The target is an anti-sigma factor antagonist from Sporomusaceae, or possibly one domain of it. The binding site is a largely helical surface that mixes hydrophobic and positively charged side chains, and the binder is a 126-residue nanobody.

Target sequence: MEVNKVGEITVVTILTRVDANSAKAVETKMSELLSGGTKKIVCNFSQNEYISSAGLRVFLSVLKTMRKSGGSIALCSLRPQVSEVFDMAGFIPLFTICDTADEAIQQLS

Starting nanobody: QVQLQESGGGLVQAGGSLRLSCAASGGTSSLKMMAWFRQAPGKAREFAAGIDLAIEYLDYEDSVKGRFTISRDNAKNTMYLQMNSLKPEDTAVYYCAATDTLDIDLWDRESGYDYWGKGTQVTVSS

Structure prediction before any mutation:
Amino acid sequence: MEVNKVGEITVVTILTRVDANSAKAVETKMSELLSGGTKKIVCNFSQNEYISSAGLRVFLSVLKTMRKSGGSIALCSLRPQVSEVFDMAGFIPLFTICDTADEAIQQLS
Amino acid sequence: QVQLQESGGGLVQAGGSLRLSCAASGGTSSLKMMAWFRQAPGKAREFAAGIDLAIEYLDYEDSVKGRFTISRDNAKNTMYLQMNSLKPEDTAVYYCAATDTLDIDLWDRESGYDYWGKGTQVTVSS
């Protein structure tokens, strides 16, 4: 799972599949970033083809933590099938969701 | 109209266990969250544990983490609260609550919930 920085913003490229097995790795990485003081995160879903309920729980937990700490998170480049999963869970209005990483970076700047 | 019925309360010694049940009925397909709140004598009613019904995200108040476990049986529309290692401080009326609105800023607050049971008393003796 690739991590890059753009100014104060940390950009995380999400795994092709976030299933029950890989959701733990995503959770661990996000926890490391948050405990390391990261305040602005963009999650780039451009390569992501699948997310399970376990994966959704990780992102909801991150959102709640960021809200409590005064940080910000944005998601970008969700493929239609992944966007539908977020929509069915009721998550679309909860998150800042952008079409591209550049838009998400600008939104958090 | 959603109706919530708690059961399983009672008197138990410190260190003991109880399991609360909340049976939901009446138009439950739209529900997004269910939770347990508790009201100790002379205190405000406060969040104890909650569950997001779409993905089963579990949330706990810090004072009950590791001792309480929330779960549900979808076939029976019933939520449970398993309470272990009970302390006198856990003495309260426990309320089941539910809502058809998912709001991450309000799900640990009374104002985030539309439907309420009548409560069940839990008393933990020293």
């Amino acid at each position: 799972m690739e991590v890059n920085k753009v100014g104060e913003i940390t950009v995380v490229t999400i795994l092709t599949r976030v299933d029950a097995n890989s959701a733990k790795a995503v959770e661990t990485k996000m926890s490391e970033l948050l405990s390391g003081g990261t305040k602005k995160i963009v999650c780039n879903f451009s390569q992501n083809e699948y997310i399970s309920s376990a994966g959704l729980r990780v992102f909801l937990s991150v959102l709640k933590t960021m809200r409590k700490s005064g940080g910000s998170i944005a998601l970008c480049s969700l493929r239609p099938q992944v966007s539908e999963v977020f929509d069915m869970a009721g998550f679309i209005p909860l998150f800042t969701i952008c079409d591209t990483a550049d838009e998400a970076i600008q939104q958090l700047s | 109209q959603v109706q919530l019925q708690e059961s399983g309360g009672g008197l138990v010694q410190a260190g003991g266990s109880l399991r609360l049940s909340c049976a939901a009925s009446g138009g439950t397909s739209s529900l997004k969250m269910m939770a347990w709140f508790r009201q100790a004598p002379g205190k405000a009613r406060e969040f104890a544990a909650g569950i997001d019904l779409a993905i089963e995200y579990l949330d706990y108040e810090d004072s009950v983490k590791g001792r309480f476990t929330i779960s549900r049986d979808n076939a029976k529309n019933t939520m449970y609260l398993q309470m272990n290692s009970l302390k006198p401080e856990d003495t309260a009326v426990y309320y089941c609550a539910a809502t058809d609105t998912l709001d991450i800023d309000l799900w640990d607050r009374e104002s985030g919930y539309d439907y309420w049971g009548k409560g069940t008393q839990v008393t933990v003796s020293s």

Every structure and binding outcome here comes from a computer prediction, not a measurement. Residues are numbered sequentially along each chain, without an antibody numbering scheme. Mutations are always in the nanobody, and each step is compared with the baseline, the best design so far.

Problem: Is Ile55Val, in CDR2, deleterious to binding?

Solution: No, it is predicted to be advantageous, and it becomes the baseline. Valine keeps isoleucine's packing against the target's Leu56, Arg57 and Phe91, along with the backbone hydrogen bond to Arg57. It adds contact with the target's Ser53, while the nanobody's Asp52 reaches target Leu60. Being one carbon smaller may let the loop settle closer.

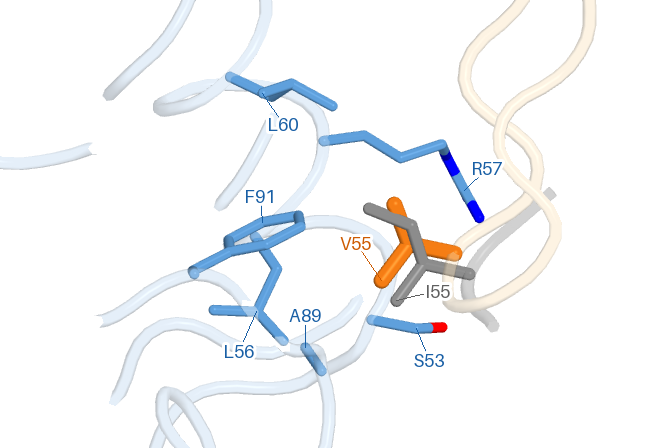
Ile55Val beside target Ser53, Leu56, Arg57 and Phe91, with the old side chain gray, the new one orange and target residues blue. Each close-up shows one of several predicted models, with close polar atoms joined by dashes; a bond that most other predictions lack is treated as absent in the text.

Problem: Would adopting Leu102Met and Asp105Arg, both in CDR3, improve our hit?

Solution: No, the prediction is a major setback, and the baseline stays. Leu102 lies against the target's Phe91 and Leu94, and Asp105 forms a salt bridge with its Arg67. The variant cannot be placed reliably on the target. Putting a positive charge opposite Arg67 is a plausible cause, but methionine may contribute too.

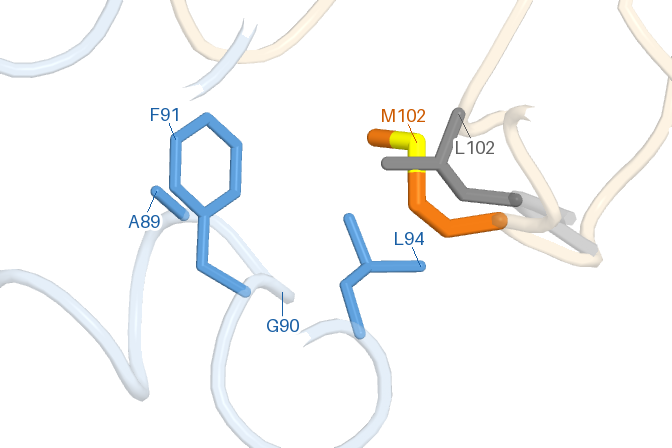
Leu102Met near target Phe91 and Leu94.

Problem: Do Asp52Val in CDR2 and Leu106Gly in CDR3 leave binding unchanged?

Solution: No, predicted binding goes up, and both are carried forward. Valine touches the target's Leu60 as aspartate did, and is chemically a more natural neighbor for it. Neither residue at 106 makes lasting contact. The nanobody's Val55 loses target Ser53, and its Trp107 loses Leu60. Neither mutation can be credited alone.

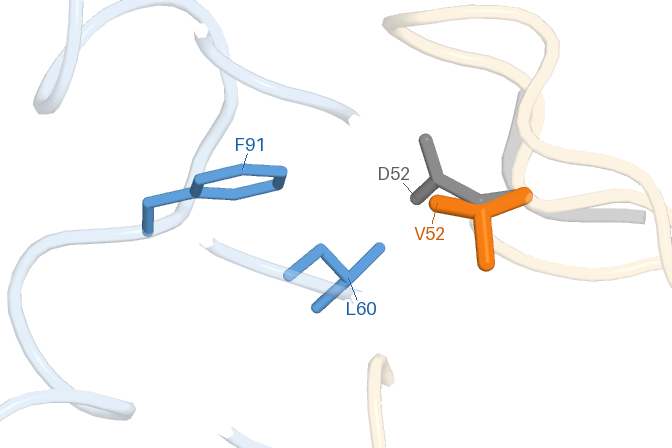
Asp52Val near target Leu60 and Phe91.

Problem: Is the Val52Leu variant a stronger or weaker binder than the baseline?

Solution: Weaker, by prediction, so valine stays. Both side chains rest on the target's Leu60, leaving the contacts with no explanation to offer. The longer leucine may simply fit less comfortably.

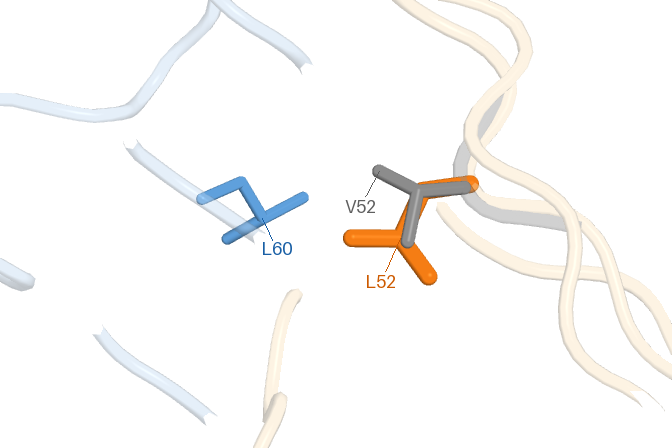
Val52Leu beside target Leu60.

Problem: Is Val55Tyr deleterious to binding?

Solution: Yes, it is predicted to be severely deleterious and is dropped. Valine nestles among the target's Leu56, Arg57 and Phe91, whereas tyrosine yields no trustworthy binding arrangement. The ring is probably too large for that space.

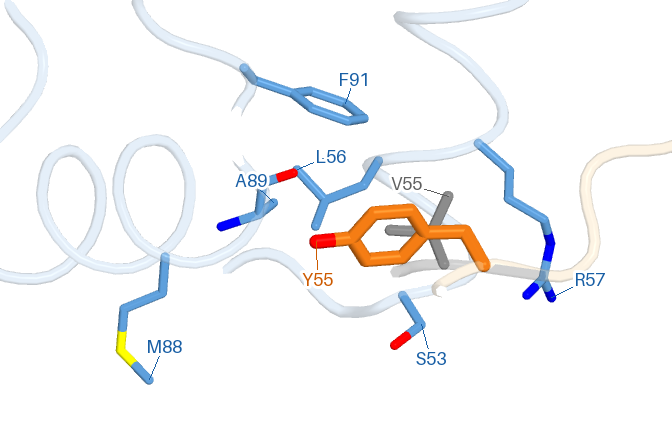
Val55Tyr with target Leu56, Arg57 and Phe91.

Problem: Would swapping the baseline for a variant with Val55Ile and the CDR3 mutation Thr99Ala be an improvement?

Solution: No, it is a large computed setback, so we keep the baseline. Isoleucine makes the same target contacts as valine, and position 99 has no consistent contact either way. The contacts do not account for the drop. The first step already favors valine at 55, but Thr99 may also help shape CDR3.

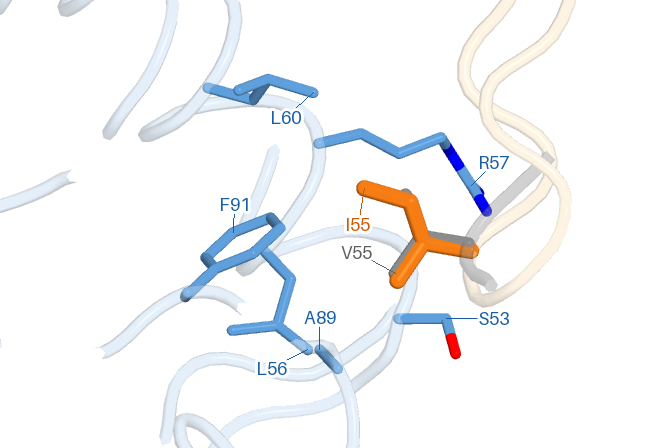
Val55Ile among target Leu56, Arg57 and Phe91.

Problem: Do Glu56Gly in CDR2 and Arg109Ser in CDR3 leave binding unchanged?

Solution: Yes, predicted binding is essentially unchanged, and neither is adopted. The nanobody's position 56 only grazes target Arg57, as glutamate or glycine, and neither residue at 109 holds a contact. Both side chains appear peripheral in this baseline.

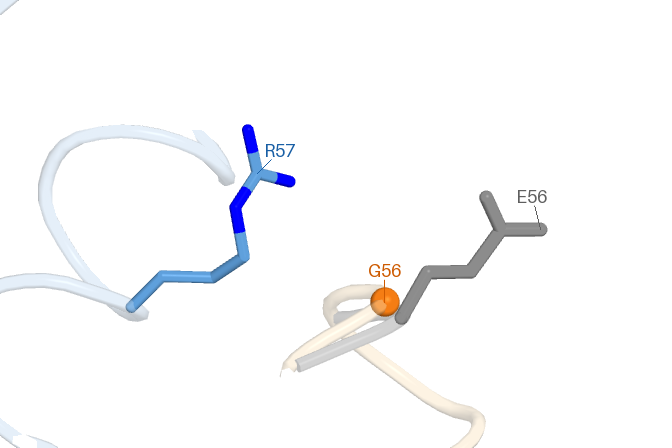
Glu56Gly near target Arg57.

Problem: Is the variant with Asp59Glu, in CDR2, a stronger or weaker binder?

Solution: Neither, it is modelled as about on par, and aspartate stays. Its salt bridge to the target's Lys64 gives way to glutamate's faint contacts with Lys64 and Lys68. Keeping a negative charge near these lysines may matter more than the exact pairing.

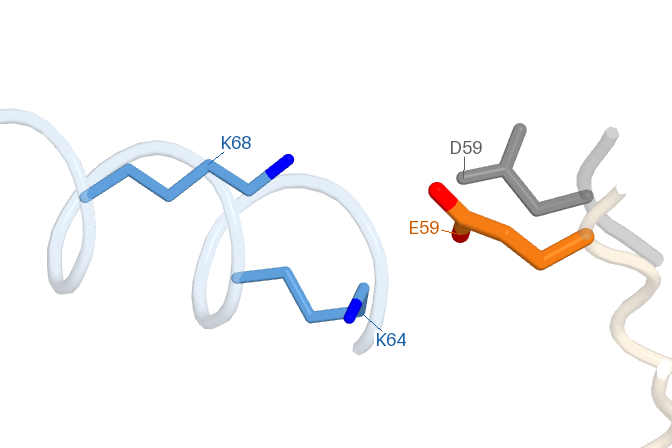
Asp59Glu near target Lys64 and Lys68.

Problem: Is combining Tyr57Phe with Asp59Glu in CDR2 deleterious?

Solution: No, the pair is predicted to be neutral, and the baseline holds. Phenylalanine covers the target's Arg57, Leu60 and Ser61 just as tyrosine does, while glutamate leans on Lys64 without a salt bridge. Since Asp59Glu alone makes little difference, the tyrosine hydroxyl seems dispensable.

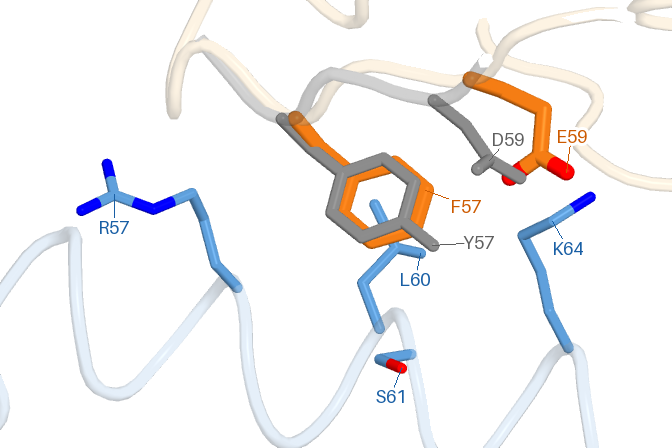
Tyr57Phe and Asp59Glu against target Arg57, Leu60, Ser61 and Lys64.

Problem: Would taking on Val55Asp and Asp105Trp improve our hit?

Solution: No, the expected setback is severe, and both are discarded. No dependable complex emerges. One mutation puts a charge where valine meets the target's hydrophobic Leu56 and Phe91, and the other removes the salt-bridge partner of target Arg67. Either could be responsible.

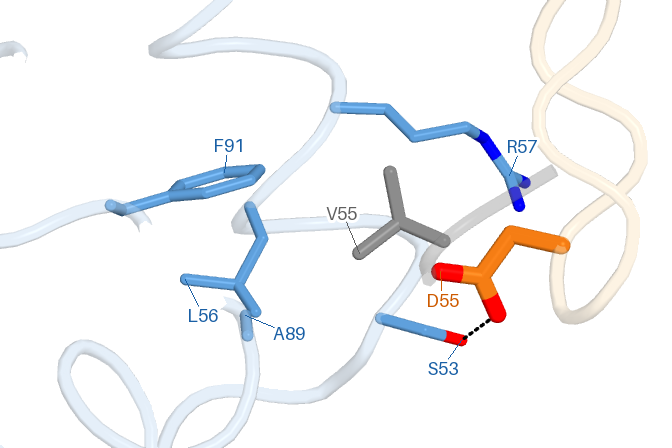
Val55Asp with target Leu56, Arg57 and Phe91.

Problem: Do Met33Phe in CDR1 and Ile104Gln in CDR3 leave binding unchanged?

Solution: No, computed binding rises, and this pair enters the baseline. The nanobody shifts on the target. Where methionine had no stable contact, Phe33 meets the target's Gly90 and Leu94. Position 104 leaves target Leu60, Lys64, Leu63 and Arg67 to lie against Leu94 and Phe95, hydrogen bonding to Thr96 and to the backbones of Pro93 and Phe95.

Elsewhere, the nanobody's Lys32 gains target Ala89 and Gly90, and Val55 regains Ser53. Val55 and Leu102 both lose target Phe91, and Leu102 also loosens from Leu94. With so much moving, the gain cannot be assigned to one mutation.

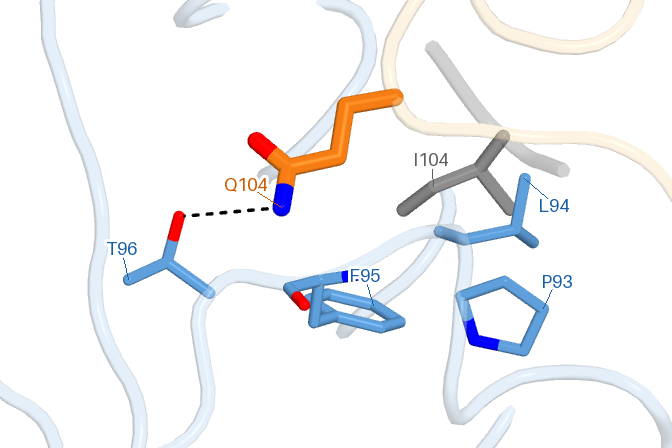
Ile104Gln near target Pro93, Leu94, Phe95 and Thr96, with the old binder laid onto the new pose.

Problem: Is the Gln104Val variant a stronger or weaker binder?

Solution: Neither, the prediction puts it about level, so glutamine remains. The pose shifts again, with valine lying against the target's Leu63 and Arg67 and making a backbone hydrogen bond to Lys64. The nanobody's Val55 and Leu102 recover their hydrophobic contacts, while CDR1 loses target Ala89 and Gly90. The two arrangements seem comparable, suggesting that glutamine's hydrogen bonds are replaceable.

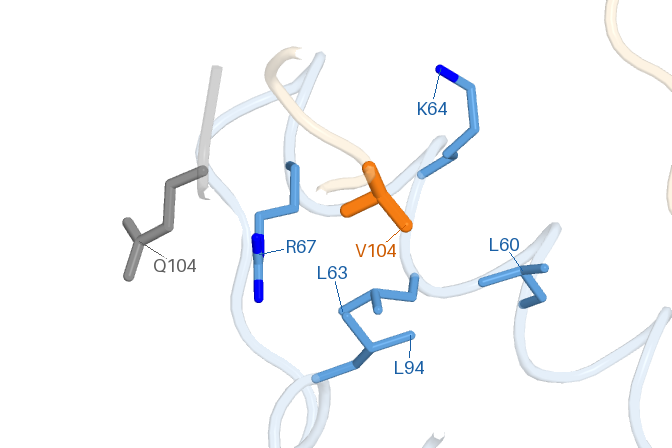
Gln104Val near target Leu63, Lys64, Arg67 and Leu94, with the old binder laid onto the new pose.

Problem: Is Trp107Tyr, in CDR3, deleterious to binding?

Solution: Yes, it is modelled as deleterious, and tryptophan stays. Tryptophan spans the target's Leu60, Lys64 and Leu94, but tyrosine only brushes Leu94. The nanobody's Asp103 gains target Pro93, while Gln104 loses Phe95 and Lys32 loses Ala89. A single ring seems too small to bridge this surface.

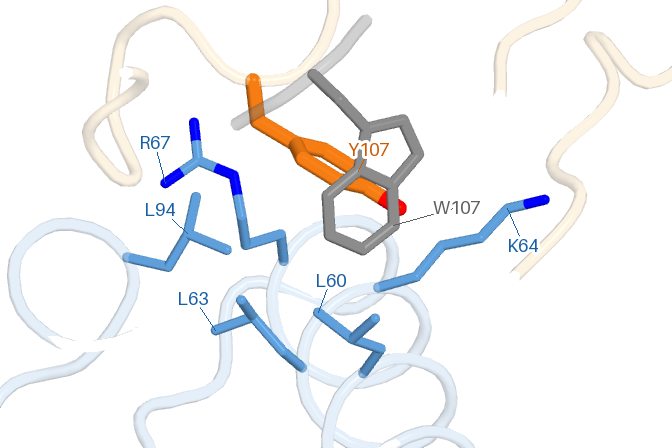
Trp107Tyr near target Leu60, Lys64 and Leu94.

Problem: Would swapping the baseline for the Leu102Val variant improve our hit?

Solution: Yes, it is a predicted improvement and becomes the baseline. Leucine only skims the target's Pro93 and Leu94, whereas valine sits against both. The nanobody's Val52 and Val55 gain target Phe91, and Trp107 gains Leu63, although CDR1 gives up contacts with Ala89 and Gly90. The shorter side chain may let the hydrophobic surfaces close together.

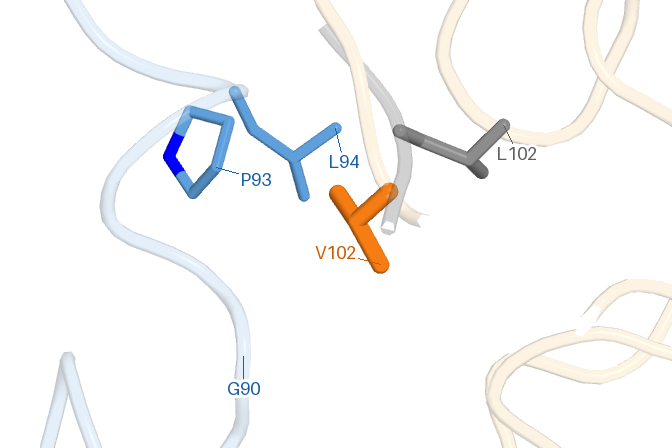
Leu102Val beside target Pro93 and Leu94.

Problem: Do Lys32Trp in CDR1 and Gly106Phe in CDR3 leave binding unchanged?

Solution: No, predicted binding falls sharply, and neither is kept. Lysine hardly reaches the target's Met88, and glycine hardly reaches Arg67 and Leu94. Their replacements touch more, with Trp32 on target Ala89 and Gly90, and Phe106 on Leu63 and Arg67. Yet the nanobody's Asp105 loses its backbone hydrogen bond to target Arg67, and Asp108 loses its packing on Lys64. The added bulk may displace more useful contacts.

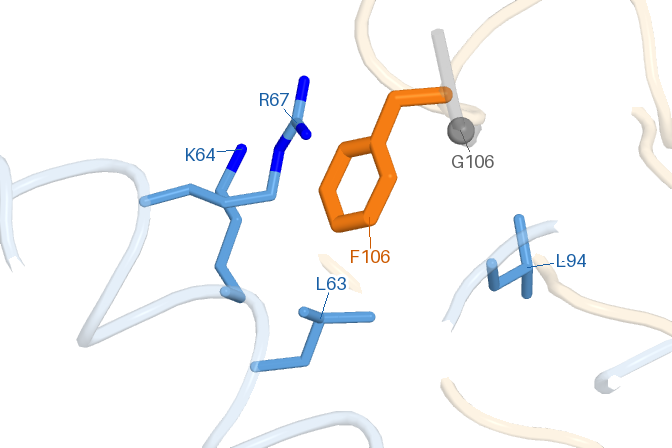
Gly106Phe near target Leu63, Lys64 and Arg67.

Problem: Is the variant with Asp103Ala and Gly106Trp, both in CDR3, stronger or weaker?

Solution: Much weaker in the prediction, so the baseline stands. Position 103 stays marginal, just brushing the target's Pro93. Trp106 presses on target Leu63 and Arg67, the same Asp105 and Asp108 contacts disappear, and the nanobody's Trp107 loses Leu63. The repeated pattern suggests that a large ring at 106 disturbs the loop, though neither step tests it alone.

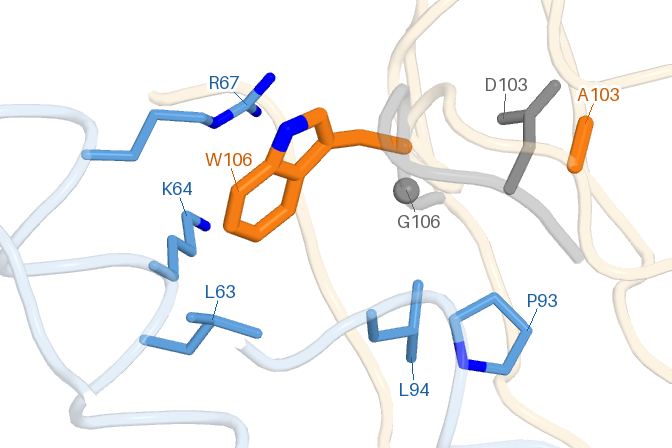
Gly106Trp and Asp103Ala near target Leu63, Arg67, Pro93 and Leu94.

Problem: Is Val55His deleterious to binding?

Solution: Yes, it is computed to be strongly deleterious, and valine stays. Histidine adds a hydrogen bond to the target's Ser53 and keeps the backbone bond to Arg57, but no longer packs against that arginine. Contacts with Ser53, Leu56 and Phe91 persist. A larger, polar ring probably suits this tight spot poorly.

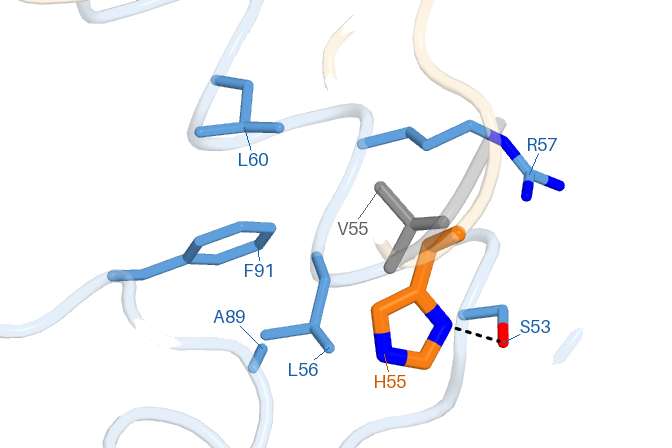
Val55His among target Ser53, Leu56, Arg57 and Phe91.

The best design overall carries Met33Phe, Asp52Val, Ile55Val, Leu102Val, Ile104Gln and Leu106Gly. It is predicted to bind far better than the starting nanobody, with a confidently modelled interface.

Final nanobody: QVQLQESGGGLVQAGGSLRLSCAASGGTSSLKFMAWFRQAPGKAREFAAGIVLAVEYLDYEDSVKGRFTISRDNAKNTMYLQMNSLKPEDTAVYYCAATDTVDQDGWDRESGYDYWGKGTQVTVSS

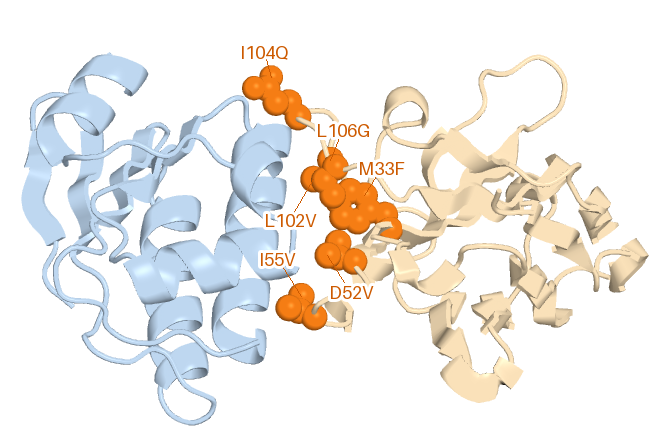
The whole final complex, with the target pale blue, the binder pale orange and the side chains that differ from the start shown as orange spheres.

Against this target, the predictions favor close-fitting hydrophobic contacts flanked by acidic residues. Compact valines suit three nanobody positions: 55 against target Ser53, Leu56, Arg57 and Phe91, 52 against Leu60 and Phe91, and 102 against Pro93 and Leu94. Aromatic side chains cover the broader surfaces. The nanobody's Trp107 spans target Leu60, Leu63 and Leu94, its Phe33 meets Leu94, and either tyrosine or phenylalanine at 57 lies across Arg57, Leu60 and Ser61. Position 104 accepts glutamine or valine, in different poses.

The target's positive edge is met by nanobody aspartates. Asp59 pairs with target Lys64, framework Asp62 with Lys68, and Asp108 with Lys64 and Arg67, while Asp105 makes a backbone hydrogen bond to Arg67. The nanobody's Lys65 and Arg109 remain close to like charges on that edge.

The predictions argue against enlarging the valines, especially with a ring at 55, and against shrinking Trp107. On evidence from paired mutations only, they also discourage a charge at 55, arginine or tryptophan at 105, and large aromatics in place of Gly106.